# A minibinder against an IrrE N-terminal-like domain

One tyrosine stands out on the target, an IrrE N-terminal-like domain-containing protein from Bacteroidales: both interface helices of the 70-residue starting minibinder lean on it. All structures and binding outcomes here come from prediction, and none has been measured.

Target sequence: MASKKKPAIHLFANEQFPRRLWIVKDAPYSWVKERFKGINGNEITEYTKDEAKAVTYPEIQYLQSKEYGILIVILDNQMSVADCAHEAGHFVLSLYQAIGEDVSVNHQETFCYLLGYATDCLNQVIKNRYRPMFDGSQEL

Starting binder: DEVVIRLDFKLDNGGYIPVTLVVSRNASKYRVFYLAFAFARRHGLSLEETDRLLEEAKEYLRENGIRLRR

Predicted structure:
């Protein structure tokens, strides 16, 4: 049997950001639902690899810390750069919604930086190439 | 080995707010963005003010001959 990596929670945006970013891969749904739930206490919706390469939960609570944020679950480790950018877009839009902002073509720099930041976070998790980051990122 | 970015940032309403961002000399540009964004959210800045803060922070570094990682 091929070895399989142990599930872990990769925490990003851990310092001074209005919402945390958690990225999880190699974890079954049951493992994830025991650790995260919706901000209303609702159980997260299950998705399978056949349905999506990754899923973004925009309004989530990490049960251990009680902190709020956005959770991305990677269902297919064969994500391309395009797939990472796609999912990073969901993160930025979820963050904007959480802080009450709209996307504006007249004020693009914050959006573009957030998109690049989240794409890099996803790429690190997919490649298992974690590096010290300025945001207090850590593996939980 | 730290760089201190210090600005008197002009708000859209005409007022000023002091900004201090501290980064490592070899920090990435994303670290500067991260700190500017965090400051902006703590002080209720608009996205327009946030973008302008980021540009002023980058200009401060350029004017002081400080080059950050990509």

That tyrosine is the target's Tyr113. The binder's first helix runs past it toward the target's Gln16–Pro18 loop, while the second faces target residues Glu101 and His107–Thr110. Binder residues discussed here lie between positions 29 and 58, and all others belong to the target. Each mutant is made from, and compared with, the best design so far, called the incumbent.

## The second helix against Glu101 and Thr110

The first mutant changes Asp51 to Ile and Lys58 to Pro, and predicted affinity falls steeply. Asp51 hydrogen-bonds to the backbone of target Gln108, Glu109 and Thr110, at the start of a helix, while Lys58 only grazes Glu109 and Tyr113. The mutant has no reliable placement. Isoleucine cannot make those bonds and proline can disrupt the binder's helix, so either could be responsible.

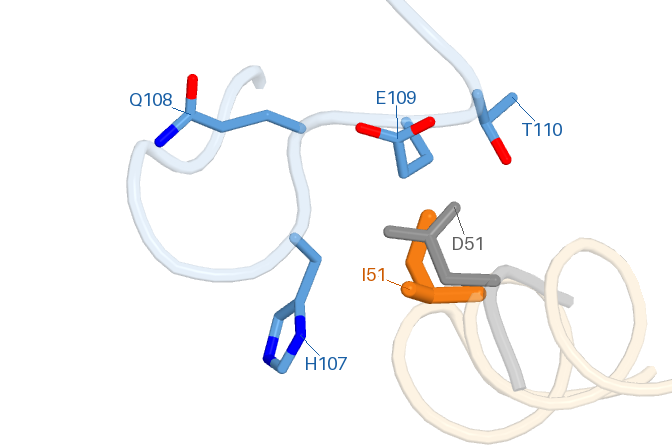
Asp51 to Ile, overlaid on the earlier pose near target His107–Thr110, with the old side chain gray, the new one orange and target residues blue. These views use one predicted model apiece and draw its polar contacts as dashes; a bond that most other predictions lack is treated as absent in the text.

Leu47 to Ile is predicted to be helpful. Both side chains rest against target Tyr96, Glu101 and Thr110, so the list of partners does not explain the gain, though earlier branching may fit this spot better. Elsewhere, binder Arg41 loses its salt bridge to Glu101, and the first helix gives up some packing with Ala13 and Pro18. Ile47 is carried forward.

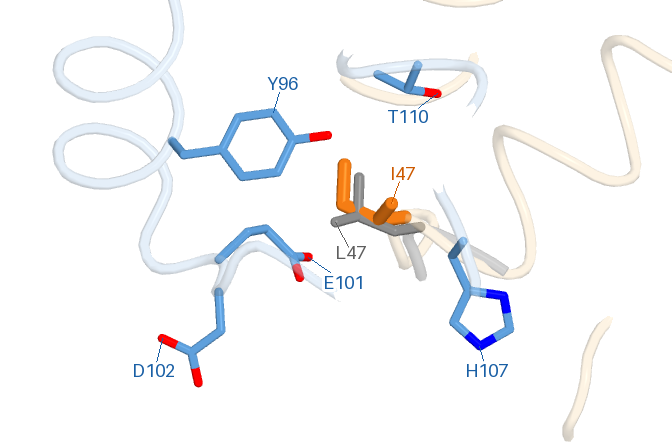
Leu47 to Ile among target Tyr96, Glu101, His107 and Thr110.

## The first helix between Pro18 and Phe134

With Arg41 to Tyr, predicted affinity falls. The ring meets target Pro18 and Ile99, just as the arginine does. Binder Arg31 and Tyr34 gain contacts around Ala13 and Glu15, but Phe33 comes away from Thr110 and Leu114, and Lys29 from Tyr113. The cost may lie in that loosened packing further along the helix. Arg41 stays.

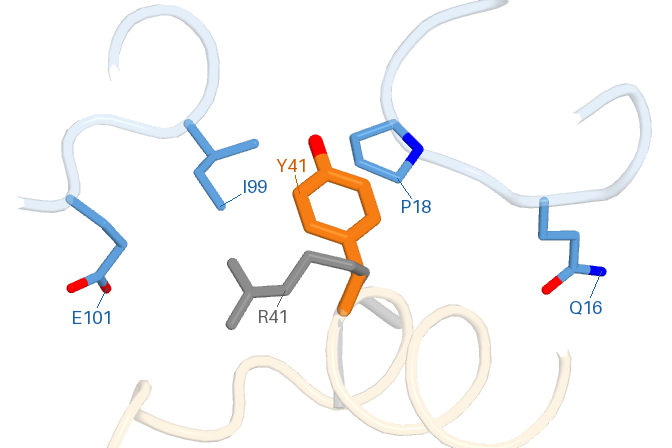
Arg41 to Tyr beside target Gln16, Pro18, Ile99 and Glu101.

Arg31 to Lys together with Phe33 to Lys is predicted to be very harmful. In the incumbent, Arg31 hydrogen-bonds to the backbone of target Phe134, and Phe33 covers Thr110, Tyr113 and Leu114. The mutant finds no dependable binding position. A charge on that largely nonpolar patch is a plausible cause, but the substitutions are not separated.

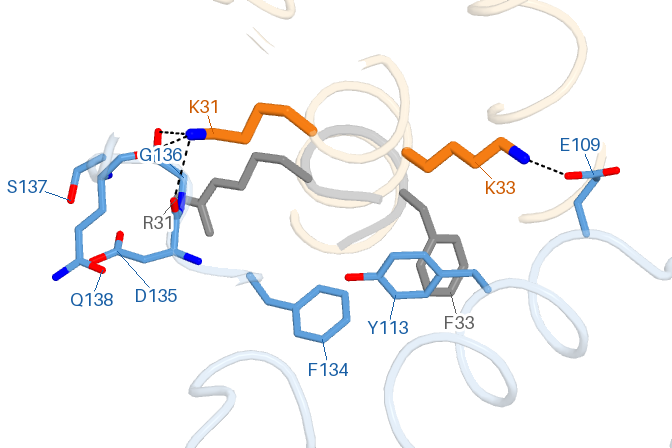
Arg31 to Lys and Phe33 to Lys near target Glu109, Tyr113 and Phe134.

Predicted affinity rises when Ala38 goes to Phe. Alanine reaches only target Gln16, whereas the ring extends to Phe17 and Phe134, probably filling unused space beside those aromatic side chains. Binder Phe37 regains Pro18 while leaving Leu95, and Tyr30 loses Gly116 and Tyr117. This mutant becomes the incumbent.

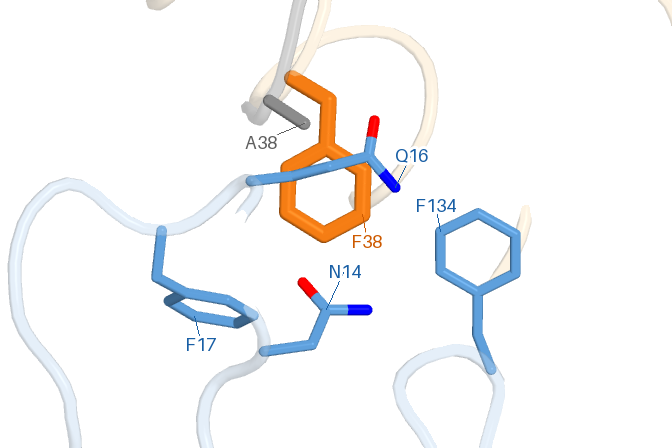
Ala38 to Phe against target Asn14, Gln16, Phe17 and Phe134.

## Along the second helix, from Tyr96 to Tyr113

Shortening Ile47 to Val makes predicted affinity fall sharply. Isoleucine touches target Tyr96, Glu101 and Thr110, with a backbone hydrogen bond to Glu101 as well. Valine keeps only the packing against Glu101, the binder shifts, and its Glu55 comes close to the like-charged Glu109. Since leucine and isoleucine both reach Tyr96 and Thr110, valine appears to be a carbon too short. Ile47 remains.

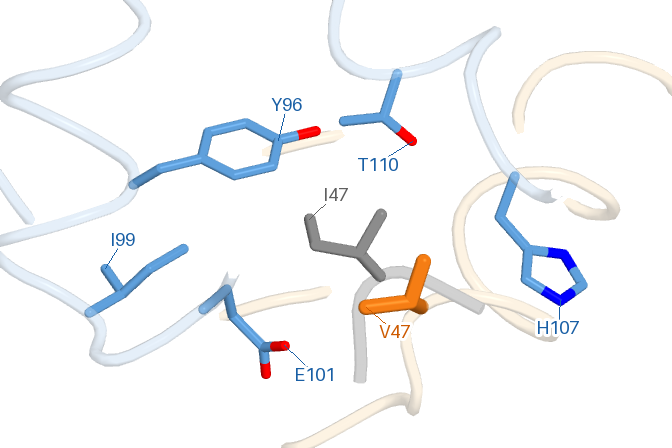
Ile47 to Val among target Tyr96, Ile99, Glu101 and Thr110.

Glu48 to Ser is predicted to be harmless, though no improvement. Either residue lies against target His107, which suggests that this contact needs neither length nor negative charge. Binder Lys29 slips off Tyr113 at no evident cost, and the incumbent stands.

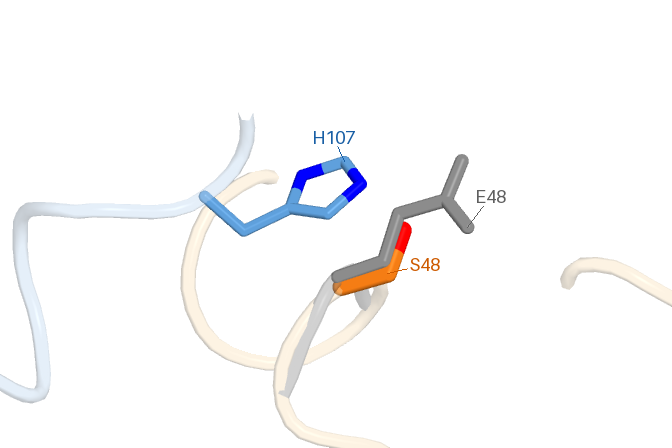
Glu48 to Ser next to target His107.

Pairing Ser46 to Val with Leu54 to Met leaves predicted affinity about level. Position 46, in a binder loop, only brushes target Glu101 before and after. Methionine keeps leucine's contact with Tyr113 and adds Glu109 and Thr110, but the wider reach brings no net benefit in this pairing. Neither substitution is kept.

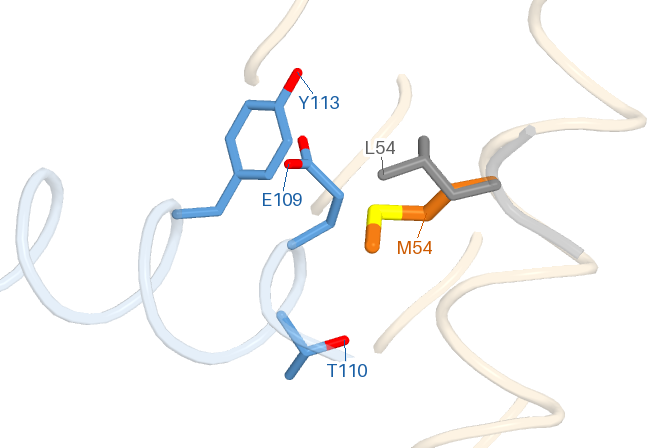
Leu54 to Met beside target Glu109, Thr110 and Tyr113.

## The aromatic face and the His107–Thr110 segment

Lys29 to Pro combined with Tyr34 to Phe is predicted to be helpful. Lysine lies against target Tyr113, which proline scarcely reaches. Phe34 retains the tyrosine's contacts with Tyr117 and Phe134 and adds Phe17. Dropping the hydroxyl may let the ring settle among these aromatics, and proline may suit the beginning of the binder's helix, but the credit cannot be divided. Both enter the incumbent.

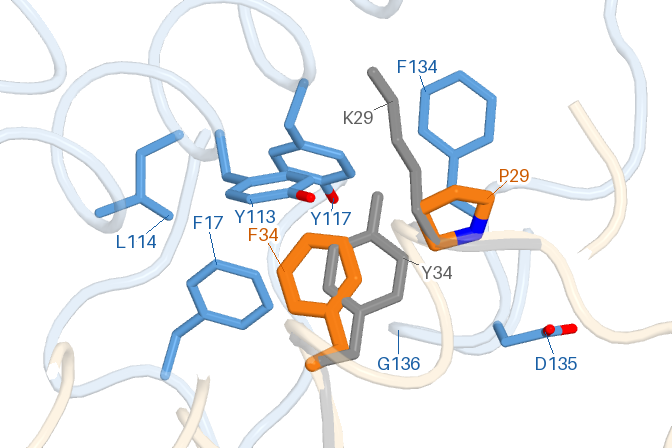
Lys29 to Pro and Tyr34 to Phe near target Phe17, Tyr113, Tyr117 and Phe134.

Asp51 to Tyr brings a large fall in predicted affinity. Aspartate sits against target His107 and Glu109 and bonds to the Gln108–Thr110 backbone, and with tyrosine there the complex cannot be modelled with confidence. The first turn of a helix exposes backbone NH groups, which a compact carboxylate can cap. A bulky phenol probably cannot, so Asp51 is retained.

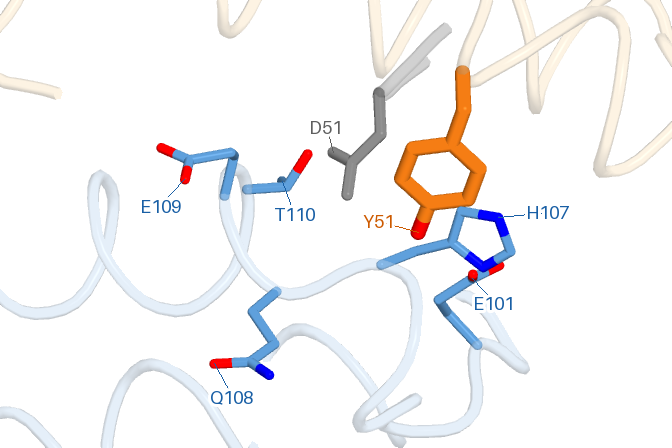
Asp51 to Tyr near target Glu101 and His107–Thr110.

For Phe37 to Tyr, predicted affinity again falls a long way. The ring still meets target Phe17, Thr110 and Leu114 but loses Pro18, while binder Arg41 picks up Ile99. That modest change in contacts hardly accounts for the size of the drop. One possibility is that the hydroxyl is buried in nonpolar surroundings without a partner. Phe37 stays.

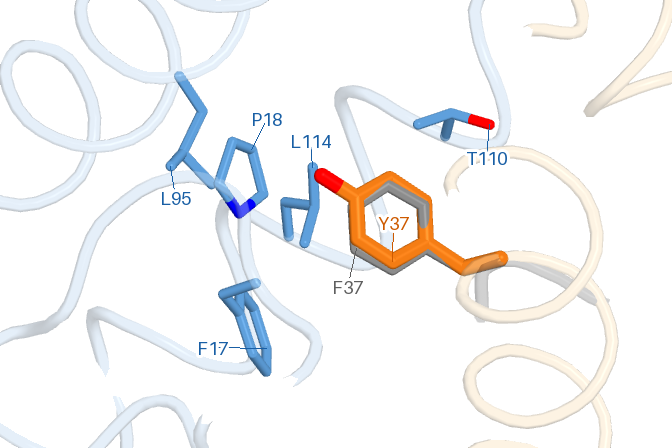
Phe37 to Tyr among target Phe17, Pro18, Leu95, Thr110 and Leu114.

Asp51 to Phe is predicted to be strongly harmful. The ring has no way to replace the hydrogen bonds to target Gln108–Thr110, and no trustworthy arrangement emerges. Together with the tyrosine mutant, this suggests that added hydrophobic surface cannot make up for losing the helix cap. The incumbent is unchanged.

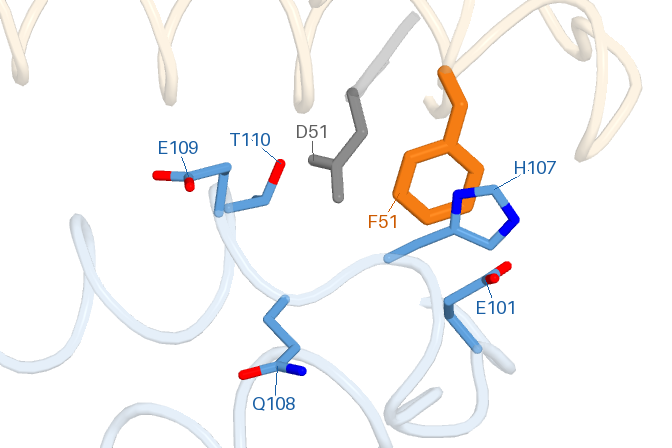
Asp51 to Phe near target Glu101 and His107–Thr110.

When Arg31 to Thr accompanies Phe37 to His, predicted affinity falls heavily. Arg31 by now only skims target Phe134, whereas Phe37 is surrounded by Phe17, Pro18, Thr110 and Leu114. The mutant's position on the target is unresolved. The smaller, more polar histidine is the likelier culprit, although it is not tested alone, and neither substitution goes forward.

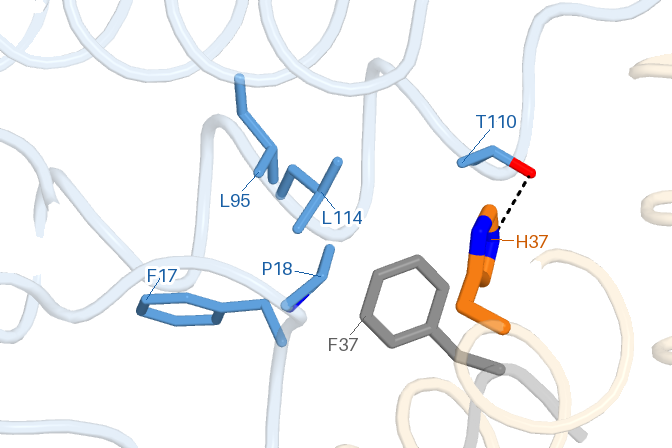
Phe37 to His among target Phe17, Pro18, Leu95, Thr110 and Leu114.

## The first helix from Tyr117 to Gln16

Enlarging Tyr30 to Trp is predicted to be harmless but brings no gain. Tyrosine contacts target Tyr113 and Phe134 and hydrogen-bonds to the Tyr113 backbone. Tryptophan stays on Tyr113, exchanging that bond and Phe134 for Gly116, Tyr117 and Leu140. The trade seems roughly even, and the incumbent keeps Tyr30.

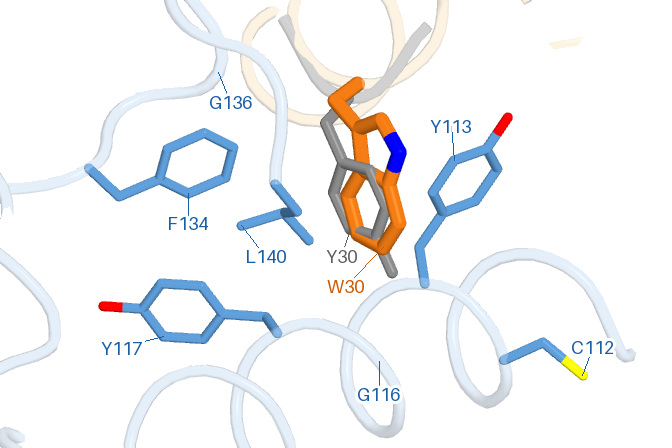
Tyr30 to Trp near target Tyr113, Gly116, Tyr117, Phe134 and Leu140.

Phe33 to Arg with Phe34 to Lys is predicted to be severely harmful. The original rings span target Thr110, Tyr113 and Leu114 on one side and Phe17, Tyr117 and Phe134 on the other. With both replaced, no convincing complex forms in the model. Flexible, charged side chains probably cover this hydrophobic surface poorly, though their separate costs are unknown. Both rings stay.

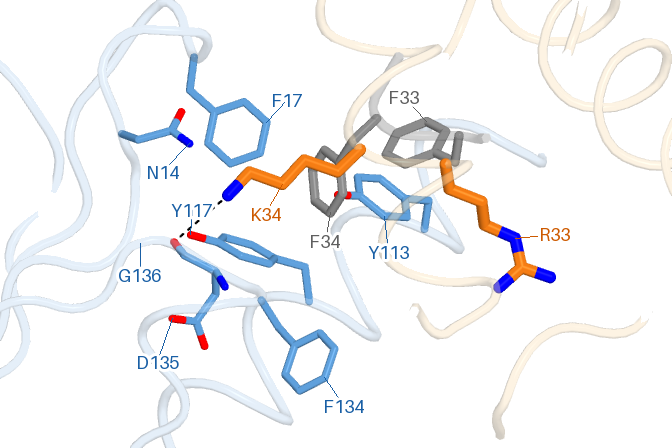
Phe33 to Arg and Phe34 to Lys near target Phe17, Tyr113, Tyr117 and Phe134.

Predicted affinity falls markedly with Phe37 to Ile. In place of the ring's contacts with target Phe17, Pro18, Thr110 and Leu114, there is no placement firm enough to interpret. Hydrophobicity alone is apparently insufficient. Taken with the tyrosine and histidine mutants, this points to a pocket that prefers a flat, wholly nonpolar ring, and Phe37 is kept.

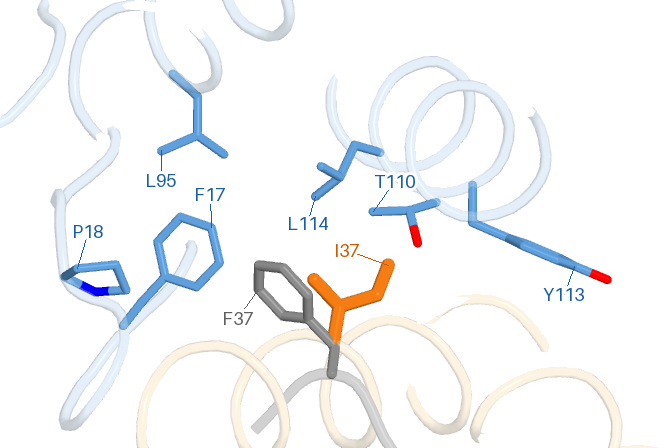
Phe37 to Ile among target Phe17, Pro18, Leu95, Thr110 and Leu114.

Arg41 to Trp leaves predicted affinity essentially where it is. Arginine now touches only target Pro18, and tryptophan adds Ile99, but binder Tyr30 loses Phe134 and Arg42 loses its hydrogen bond to Gln16. As with tyrosine here, a ring comes with losses elsewhere on the helix, which may offset any local gain. The incumbent holds.

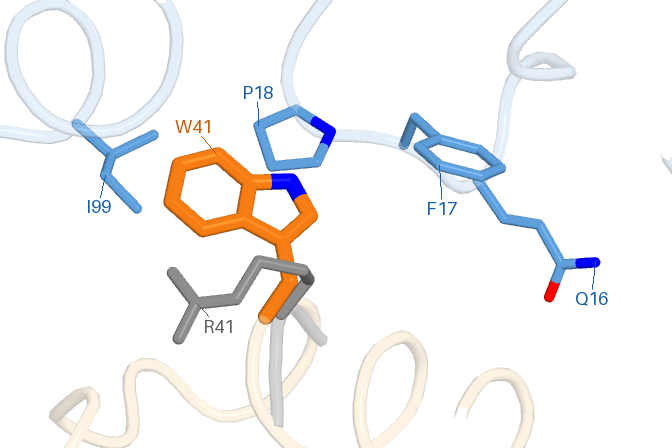
Arg41 to Trp beside target Gln16, Phe17, Pro18 and Ile99.

Changing Arg31 to Gln is predicted to be harmless. Arginine has only a glancing contact with target Phe134, and glutamine has no persistent partner at all. The position seems peripheral, which supports, without proving, the idea that the earlier double mutants involving it suffer from their substitutions at 33 and 37. Gln31 is not adopted.

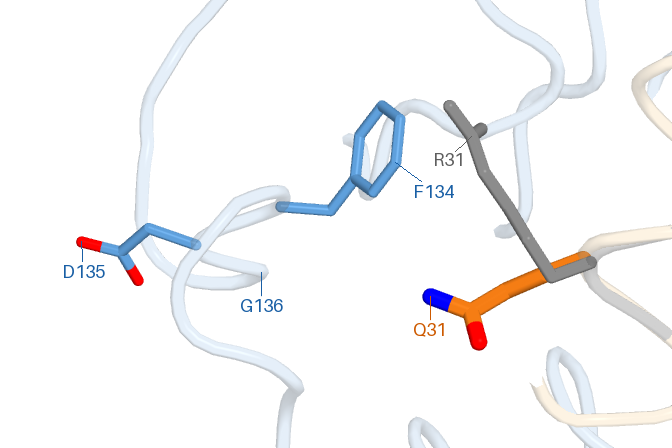
Arg31 to Gln near target Phe134, Asp135 and Gly136.

## The interface as a whole

The best design overall carries Lys29 to Pro, Tyr34 to Phe, Ala38 to Phe and Leu47 to Ile. Its predicted affinity is far above that of the starting binder, and its interface is modelled with confidence.

Final binder: DEVVIRLDFKLDNGGYIPVTLVVSRNASPYRVFFLAFFFARRHGLSIEETDRLLEEAKEYLRENGIRLRR

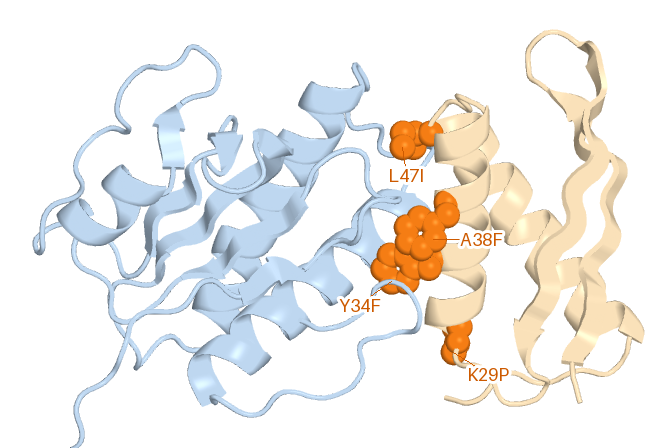
The final complex, with the target pale blue, the binder pale orange and side chains that differ from the start as orange spheres.

The predictions favor an aromatic face on the binder's first helix, covering target Phe17, Tyr113, Leu114, Tyr117 and Phe134. Position 37 wants phenylalanine, with both tyrosine and isoleucine predicted to be very harmful. Phenylalanine is favored over alanine at 38 and serves at 33 and 34, where the evidence comes only from paired substitutions. Position 30 takes tyrosine or tryptophan.

On the second helix, they favor Asp51 capping the target's Gln108–Thr110 backbone, and isoleucine at 47 to reach Tyr96 and Thr110. Binder positions 31, 46, 48 and 54 tolerate the few alternatives tried in otherwise intact interfaces, and 41 accepts arginine or tryptophan. The changes to avoid are rings at 51, a shorter side chain at 47, tyrosine at 41 and, judging from the double mutants, positive charges at 33 and 34.